# Stepwise mutation of a nanobody against Mitochondrial Rho GTPase 2

The target is the Miro domain of zebrafish Mitochondrial Rho GTPase 2: RTVFLCKVIGPRGTGKTDFLRAFLQRSTERSDRDPGAPSIYAINTVSIANQDKYLILEEVDVETEFLKAADAACDVACLMYDVSDPDSFNYCASIYKQHYMDSGIPCVVLGSKADLVEVKQHHGMSPSEFCYKHRLPSPLHFSALLTHTHTHIYSKLTWAAMY

The starting binder is a 118-residue nanobody: ELQLVESGGGLVQAGGSLTVSCAASGRTFGILFMGWSRQAPGKERELVAVINIGGGTQYADTVKGRFTISRDNAKNTLYLQMNSLKPEDTAMYYCAAIVYRGGPELYWGQGTQVTVSG

Here is the predicted structure of the unmutated complex.
């Protein structure tokens, strides 16, 4: 397979749109055409073992804390919480348990706004403890301001989608 | 099944302009992205421009400000307008589409040659 879909899921305000925007700008520039509403999709290449793969990021916009089953289907789920918002991880843990635990779909937990001071999450387990318990990769961290970590994140998402 | 056929390639002088087209036919429902990639001899295929189902566009840094991607949905035709062409734009230009059916699937055309002489 050469193309993979990653759904980016998390509470509003966690930075999903900024994550997609950063991915678009790795090897492309913005169009200066007026595109209207921001796109919920981004596509770019990711090099894995010296082979180019295509990764699609899809921002999932939810009106409530509950995700519809059709919205959960993907090759890899990126569960995004805001490191500075103590209530944001509980949503990710709920989504994981409801849709992804025992599904066979790989999940990666991503802490956004990593340039800010990380606060204790009100979930009862830290994101790291949660990932360890559920045999998920350790949480990754993203900041729109700290660009040196971005390639690593895209590679981890693509690698997880492949396996 | 989805078929992509490119046309409009040719020989053009440096500084010139050219439009390449891609006609999509067959099973065209579910297209999420369409785009252009190019491959020069001895080089890997490079993503040049993409347009998604919502009309949003992306461009490679090497072509920004010079190339414009567009789509005519009524004709199922994708265009790439190439201006201010340089010898380094010489490549086989491939139309691509990503269709979503239970998962993403990538389709390629056969390509059209663009040659820019200096």
């Amino acid at each position: 397979r050469t193309v993979f879909l990653c759904k980016v899921i998390g509470p509003r305000g966690t930075g999903k749109t900024d994550f997609l925007r950063a991915f678009l700008q790795r090897s492309t520039e913005r169009s200066d055409r007026d595109p209207g509403a921001p796109s919920i999709y981004a596509i770019n290449t990711v090099s894995i073992a010296n082979q180019d793969k295509y990764l699609i990021l899809e921002e999932v916009d939810v009106e409530t804390e509950f995700l519809k089953a059709a919205d959960a289907a993907c090759d890899v789920a990126c569960l995004m919480y805001d490191v500075s918002d103590p209530d944001s991880f509980n949503y990710c843990a709920s989504i994981y348990k409801q849709h992804y635990m025992d599904s066979g779909i790989p999940c990666v937990v991503l802490g956004s706004k990593a340039d800010l001071v990380e606060v204790k999450q009100h979930h009862g387990m830290s994101p790291s403890e949660f990932c360890y318990k559920h045999r998920l990769p350790s949480p990754l961290h993203f900041s729109a301001l700290l660009t040196h970590t971005h390639t690593h994140i895209y590679s981890k998402l693509t690698w997880a989608a492949m396996y | 099944e989805l078929q992509l056929v490119e046309s409009g390639g040719g020989l053009v002088q440096a500084g010139g302009s050219l439009t390449v087209s891609c006609a999509a036919s067959g099973r065209t429902f579910g297209i999420l992205f369409m785009g252009w990639s190019r491959q020069a001899p001895g080089k890997e295929r490079e993503l040049v421009a993409v347009i998604n189902i919502g009309g949003g566009t992306q461009y490679a840094d090497t072509v920004k400000g010079r190339f414009t991607i567009s789509r005519d949905n009524a004709k199922n035709t994708l265009y790439l307008q190439m201006n201010s062409l340089k010898p380094e734009d010489t490549a086989m230009y491939y139309c691509a589409a990503i269709v979503y059916r239970g998962g993403p699937e990538l389709y390629w055309g056969q390509g059209t040659q663009v040659t820019v002489s200096g």

Numbering runs sequentially along each chain and follows no antibody scheme. All structures and binding effects here are computed, not measured.

The site lies mainly on the target's strands. The nanobody's CDR1 and CDR2 loops cover target Tyr41 and Ile43, while CDR3 meets target Val3, Leu5, Tyr54 and Ile56. Each trial mutates the current lead, the best design so far, and is judged against it.

## Trial 1: F33Y/I53Y

F33Y/I53Y is predicted to be a strongly affinity-reducing change. In the starting binder, Phe33 (CDR1) rests on target Tyr41, Ile43 and Ile56, and Ile53 (CDR2) leans on the same tyrosine. The mutant yields no reliable complex. Crowding or a buried hydroxyl could be responsible, but neither mutation can be singled out.

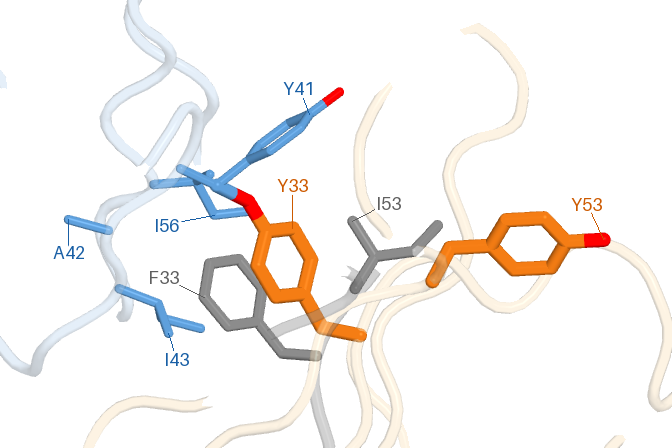
F33Y/I53Y, with old side chains gray, new ones orange, and target Tyr41, Ala42, Ile43 and Ile56 blue. The close-ups each come from a single predicted structure, whose polar contacts are dashed; the description keeps to bonds found in a majority of the models.

## Trial 2: N52F/P104S

N52F/P104S appears highly beneficial to predicted binding and becomes the current lead. In CDR2, Asn52 hydrogen-bonds to target Ser39, whereas Phe52 spreads across target Tyr41, Ala42 and Ile43, plausibly burying more nonpolar surface. In CDR3, Pro104 lies against target Val3, Phe4 and Leu5. Ser104 keeps the Val3 contact and hydrogen-bonds to target Asp75 and the Leu5 backbone. The binder also shifts position, and this trial cannot divide the credit.

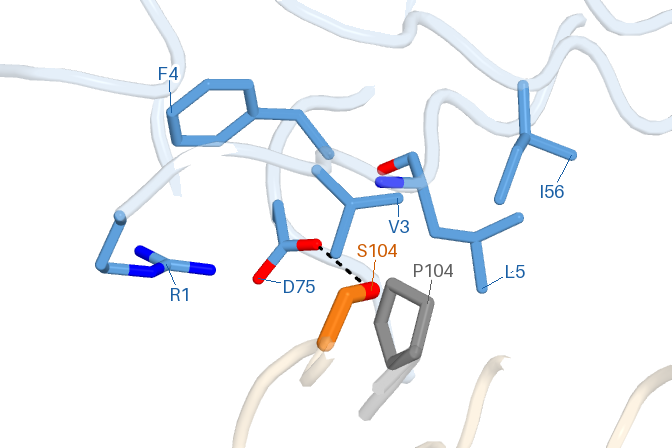
P104S beside target Val3, Phe4, Leu5 and Asp75.

## Trial 3: E105D

Following E105D, the target is expected to be bound about as well as by the current lead, which stays. Either acid at this CDR3 position only grazes target Val3, so shortening the side chain probably sacrifices little.

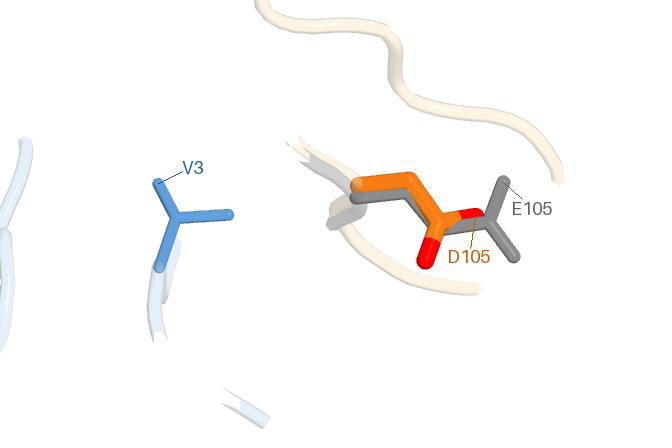
E105D beside target Val3.

## Trial 4: F33M/S104E

F33M/S104E neither helps nor hurts computed binding and is set aside. Binder Phe33 contacts target Ile43 and Ile56, but Met33 merely brushes Ile43. Binder Glu104 loses the serine's hydrogen bonds and finds no lasting partner. New contacts elsewhere, including binder Leu32 against target Tyr41, may compensate, or those bonds may be worth little.

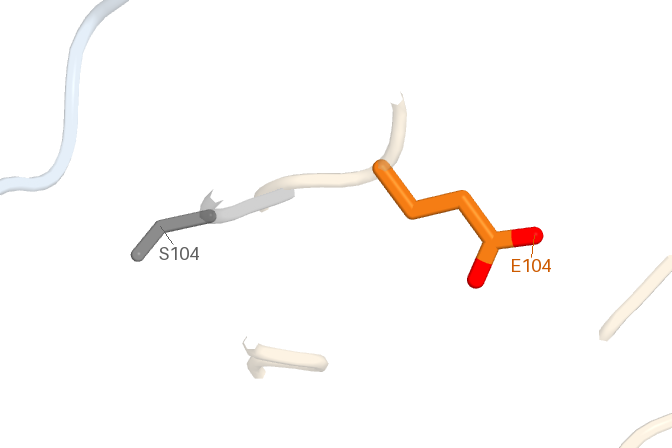
S104E, with the old binder overlaid on the new pose and no target residue near enough to draw.

## Trial 5: F52A/Q58M

F52A/Q58M is modelled as a sharply affinity-reducing change and is discarded. Binder Ala52 reaches only target Tyr41, giving up Ala42 and Ile43. Binder Gln58 touches target Leu24 and Ile43 and hydrogen-bonds to the latter's backbone. Met58 lacks the amide for that bond and, in a shifted pose, meets target Glu29, Ser31 and Ile43. Either loss could contribute.

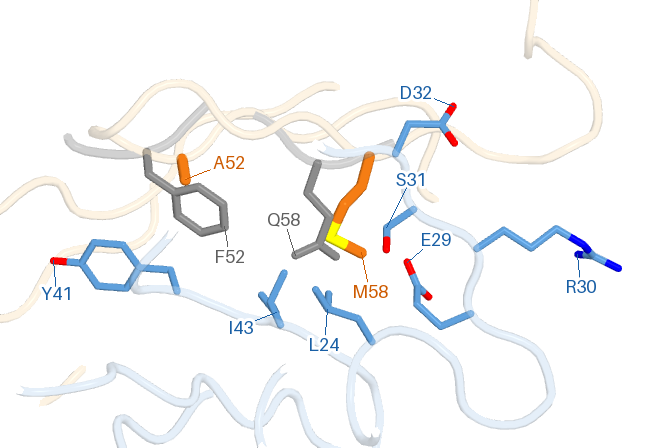
F52A/Q58M among target Leu24, Glu29, Ser31, Tyr41 and Ile43.

## Trial 6: F52W/Q58V

F52W/Q58V appears severely detrimental to predicted binding, so the current lead stands. There is no trustworthy pose to inspect. Tryptophan may be too bulky for the surface from target Tyr41 to Ile43, and valine cannot reproduce the glutamine's side-chain hydrogen bond.

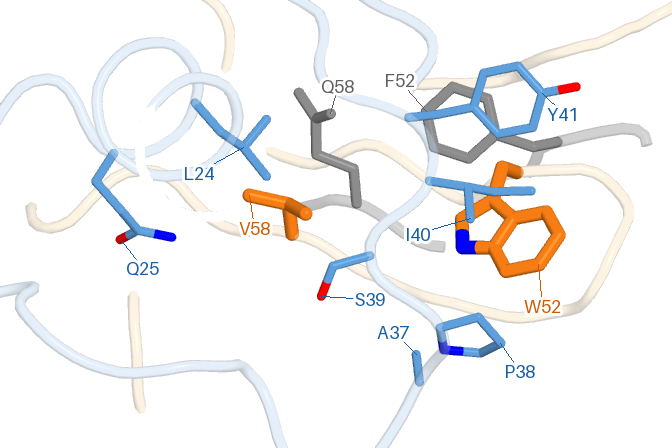
F52W/Q58V with target Leu24, Gln25, Ser39 and Tyr41.

## Trial 7: F52M

Following F52M, the target is predicted to be bound less well than by the current lead, and Phe52 stays. Binder Met52 holds on to target Tyr41 but loses Ala42 and Ile43, while its neighbor Ile53 slips off that tyrosine. This single mutation suggests that hydrophobicity alone is insufficient: a flat ring seems to cover the patch better than a flexible chain.

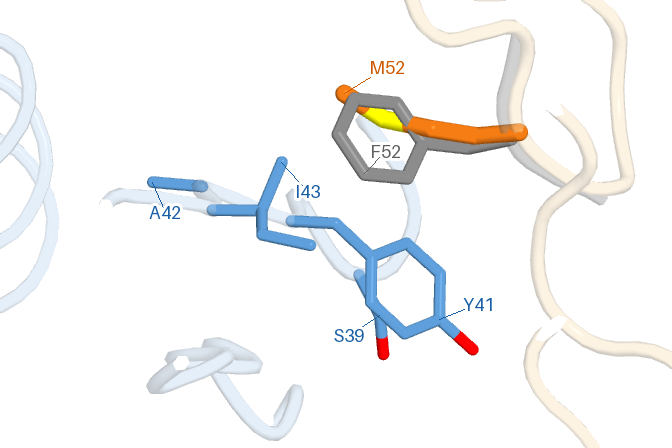
F52M beside target Ser39, Tyr41, Ala42 and Ile43.

## Trial 8: F33E/F52M

F33E/F52M hurts computed binding badly and is dropped. No dependable complex emerges. The decline exceeds that of F52M alone, which implicates binder Glu33. A likely cause is the cost of burying a carboxylate where Phe33 meets nonpolar target Ile43 and Ile56.

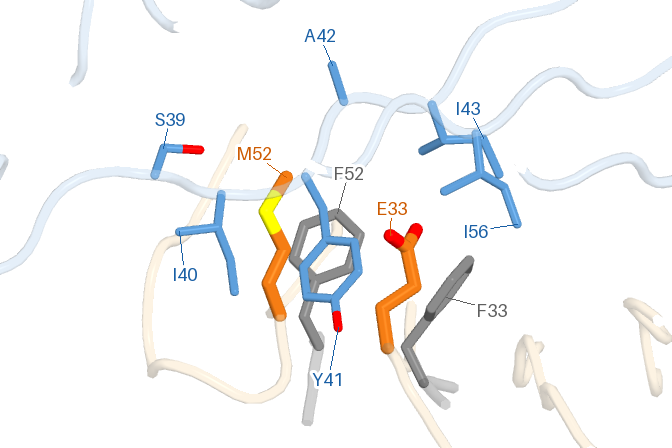
F33E/F52M with target Tyr41, Ala42, Ile43 and Ile56.

## Trial 9: Y100H/L106I

Y100H/L106I is predicted to be roughly affinity-neutral and is not kept. In CDR3, His100 preserves the tyrosine's packing against target Leu5 and Cys74, but not its Ala73 contact or its hydrogen bond to the Cys74 backbone. Binder Ile106 covers target Val3 and Tyr54 as leucine does. The preserved packing may explain the tolerance.

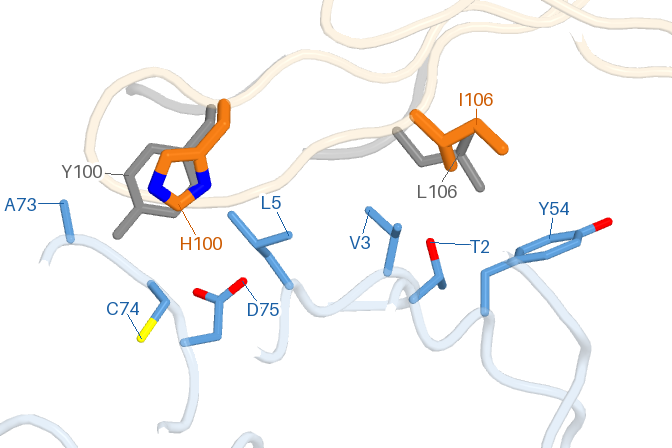
Y100H/L106I among target Val3, Leu5, Tyr54, Ala73 and Cys74.

## Trial 10: F33L

F33L appears beneficial to modelled binding and joins the current lead. Binder Leu33 retains target Ile56 and gives up Ile43, while adjacent binder Leu32 gains target Tyr41 and Ile56. The smaller side chain may let CDR1 settle more closely, which is a reason to inspect a mutation's neighbors too.

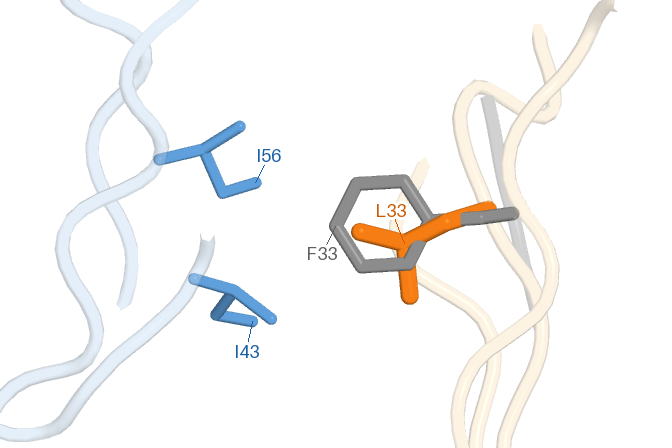
F33L beside target Ile43 and Ile56.

## Trial 11: L32I/I53R

Following L32I/I53R, predicted binding about matches that of the current lead, which is retained. Binder Leu32 spans target Leu5, Tyr41 and Ile56, but Ile32 reaches only Leu5. Binder Arg53 replaces packing against target Tyr41 with a hydrogen bond. New CDR3 contacts with target Asp75 may offset the lost packing.

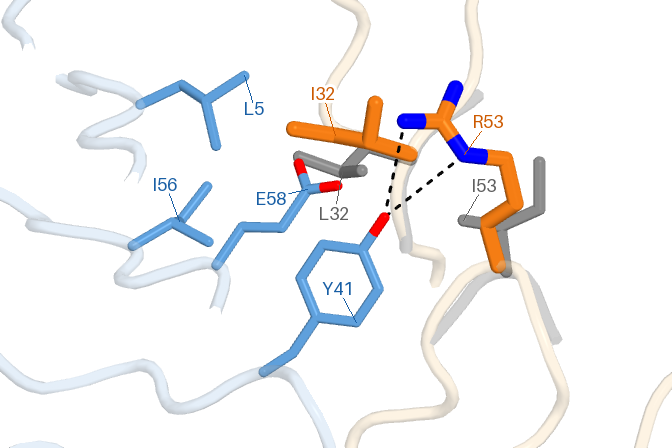
L32I/I53R among target Leu5, Tyr41, Ile56 and Glu58.

## Trial 12: F52D/S104P

F52D/S104P greatly hurts predicted binding and is rejected. The pose moves, and binder Asp52 abandons the phenylalanine's patch for a salt bridge with target Arg33 and a hydrogen bond to target Ser39. Binder Pro104 regains its original packing at the expense of the serine's hydrogen bonds. The new polar contacts apparently cannot repay the combined losses.

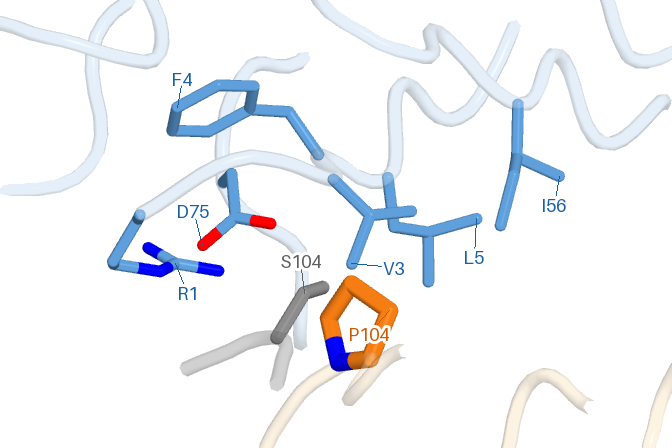
S104P beside target Val3, Phe4, Leu5 and Asp75.

## Trial 13: I53R

Alone, I53R is computed to be about affinity-neutral and is not adopted. Binder Ile53 sits against target Tyr41, whereas Arg53 only skims target Tyr41 and Glu58, forming no salt bridge. The isoleucine's packing therefore seems dispensable.

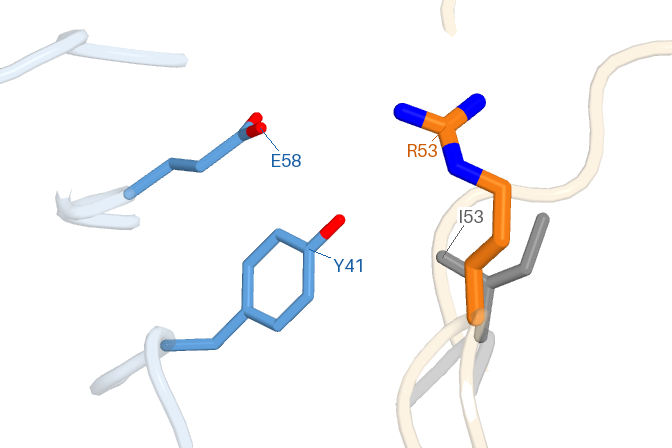
I53R beside target Tyr41 and Glu58.

## Trial 14: G54N/I98V

G54N/I98V appears slightly beneficial to predicted binding, and both mutations enter the current lead. In CDR2, Gly54 has no persistent partner, but Asn54 reaches target Tyr41. In CDR3, the smaller Val98 maintains the isoleucine's contacts with target Val3 and Ile56. The added contact could explain the small gain, although neither mutation is tested alone.

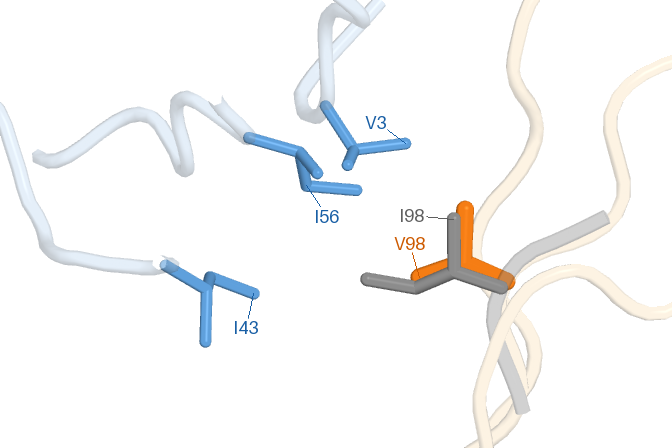
I98V beside target Val3, Ile43 and Ile56.

## Trial 15: L33F/G103E

Following L33F/G103E, the target is expected to be bound worse than by the current lead, so neither is kept. Binder Phe33 recovers target Ile43, but binder Leu32 loses target Tyr41 and Ile56, mirroring trial 10. Binder Glu103, like the glycine, scarcely meets target Asp75. The reversion is a plausible cause, though an acid near that aspartate may also cost something.

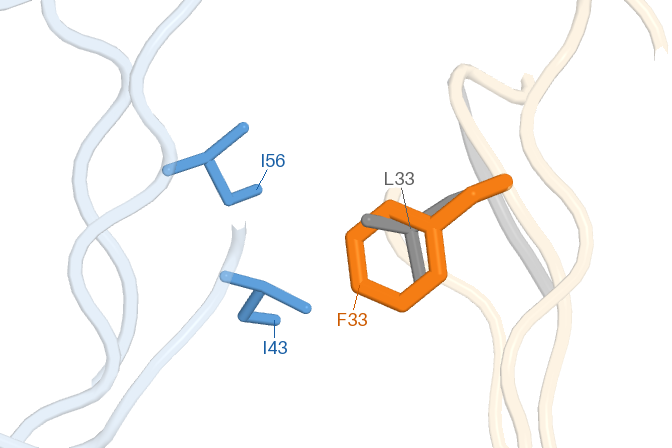
L33F beside target Ile43 and Ile56.

## Trial 16: N54Y

N54Y hurts modelled binding, and Asn54 stays. Both side chains contact target Tyr41, but with tyrosine present, binder Ile53 loses that same partner. Binder Ser104 also loses its bond to the target Leu5 backbone, and framework Trp108 leaves the target's own Tyr54. The larger ring may unsettle the wider interface, despite new CDR2 contacts with target Glu29 and Ser31.

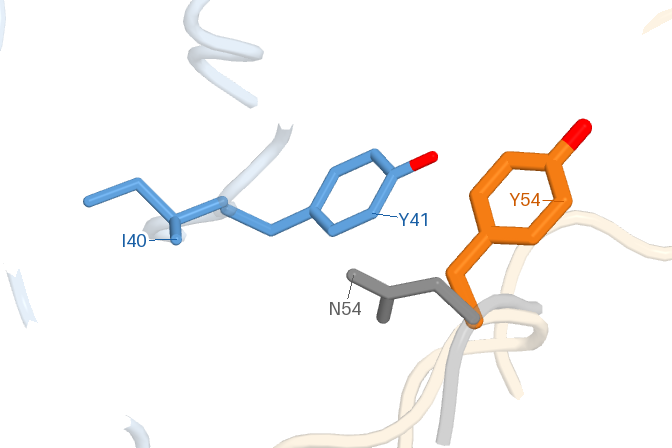
N54Y beside target Ile40 and Tyr41.

## The final design: F33L/N52F/G54N/I98V/P104S

The best design comes from trial 14. Its interface is confidently modelled, and its predicted binding is far better than that of the starting nanobody.

Its sequence is: ELQLVESGGGLVQAGGSLTVSCAASGRTFGILLMGWSRQAPGKERELVAVIFINGGTQYADTVKGRFTISRDNAKNTLYLQMNSLKPEDTAMYYCAAVVYRGGSELYWGQGTQVTVSG

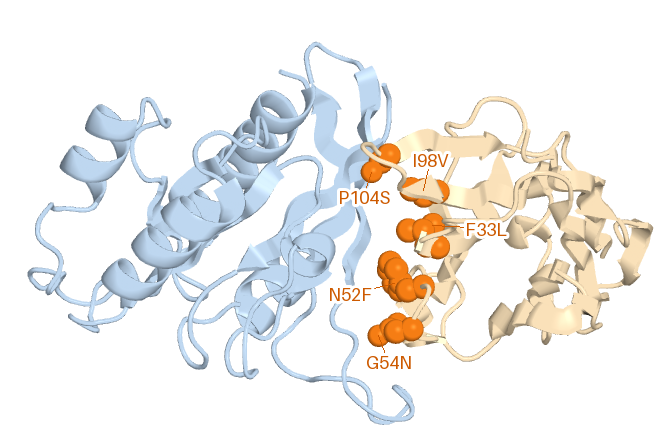
The final complex, with the target pale blue, the binder pale orange and side chains that differ from the start as orange spheres.

## What this target wants from a binder

The predictions favor close-fitting nonpolar coverage of the target's strands. The clearest preferences are phenylalanine at binder position 52, across target Tyr41, Ala42 and Ile43, and leucine at position 33, against target Ile56 alongside binder Leu32. Binder Gln58, bonded to the target Ile43 backbone, is prudent to keep, though it is only ever mutated together with position 52.

In CDR3, the favored designs place aliphatic residues at positions 98 and 106 over target Val3, and a ring at position 100 against target Leu5 and Cys74. Binder Ser104 adds hydrogen bonds that may not be essential, while positions 53 and 105 tolerate arginine and aspartate, respectively.

The predictions argue against methionine at binder position 52, glutamate at 33 and tyrosine at 54. Alanine, tryptophan or aspartate at 52 and tyrosines at 33 and 53 also look risky, though that evidence comes only from paired mutations.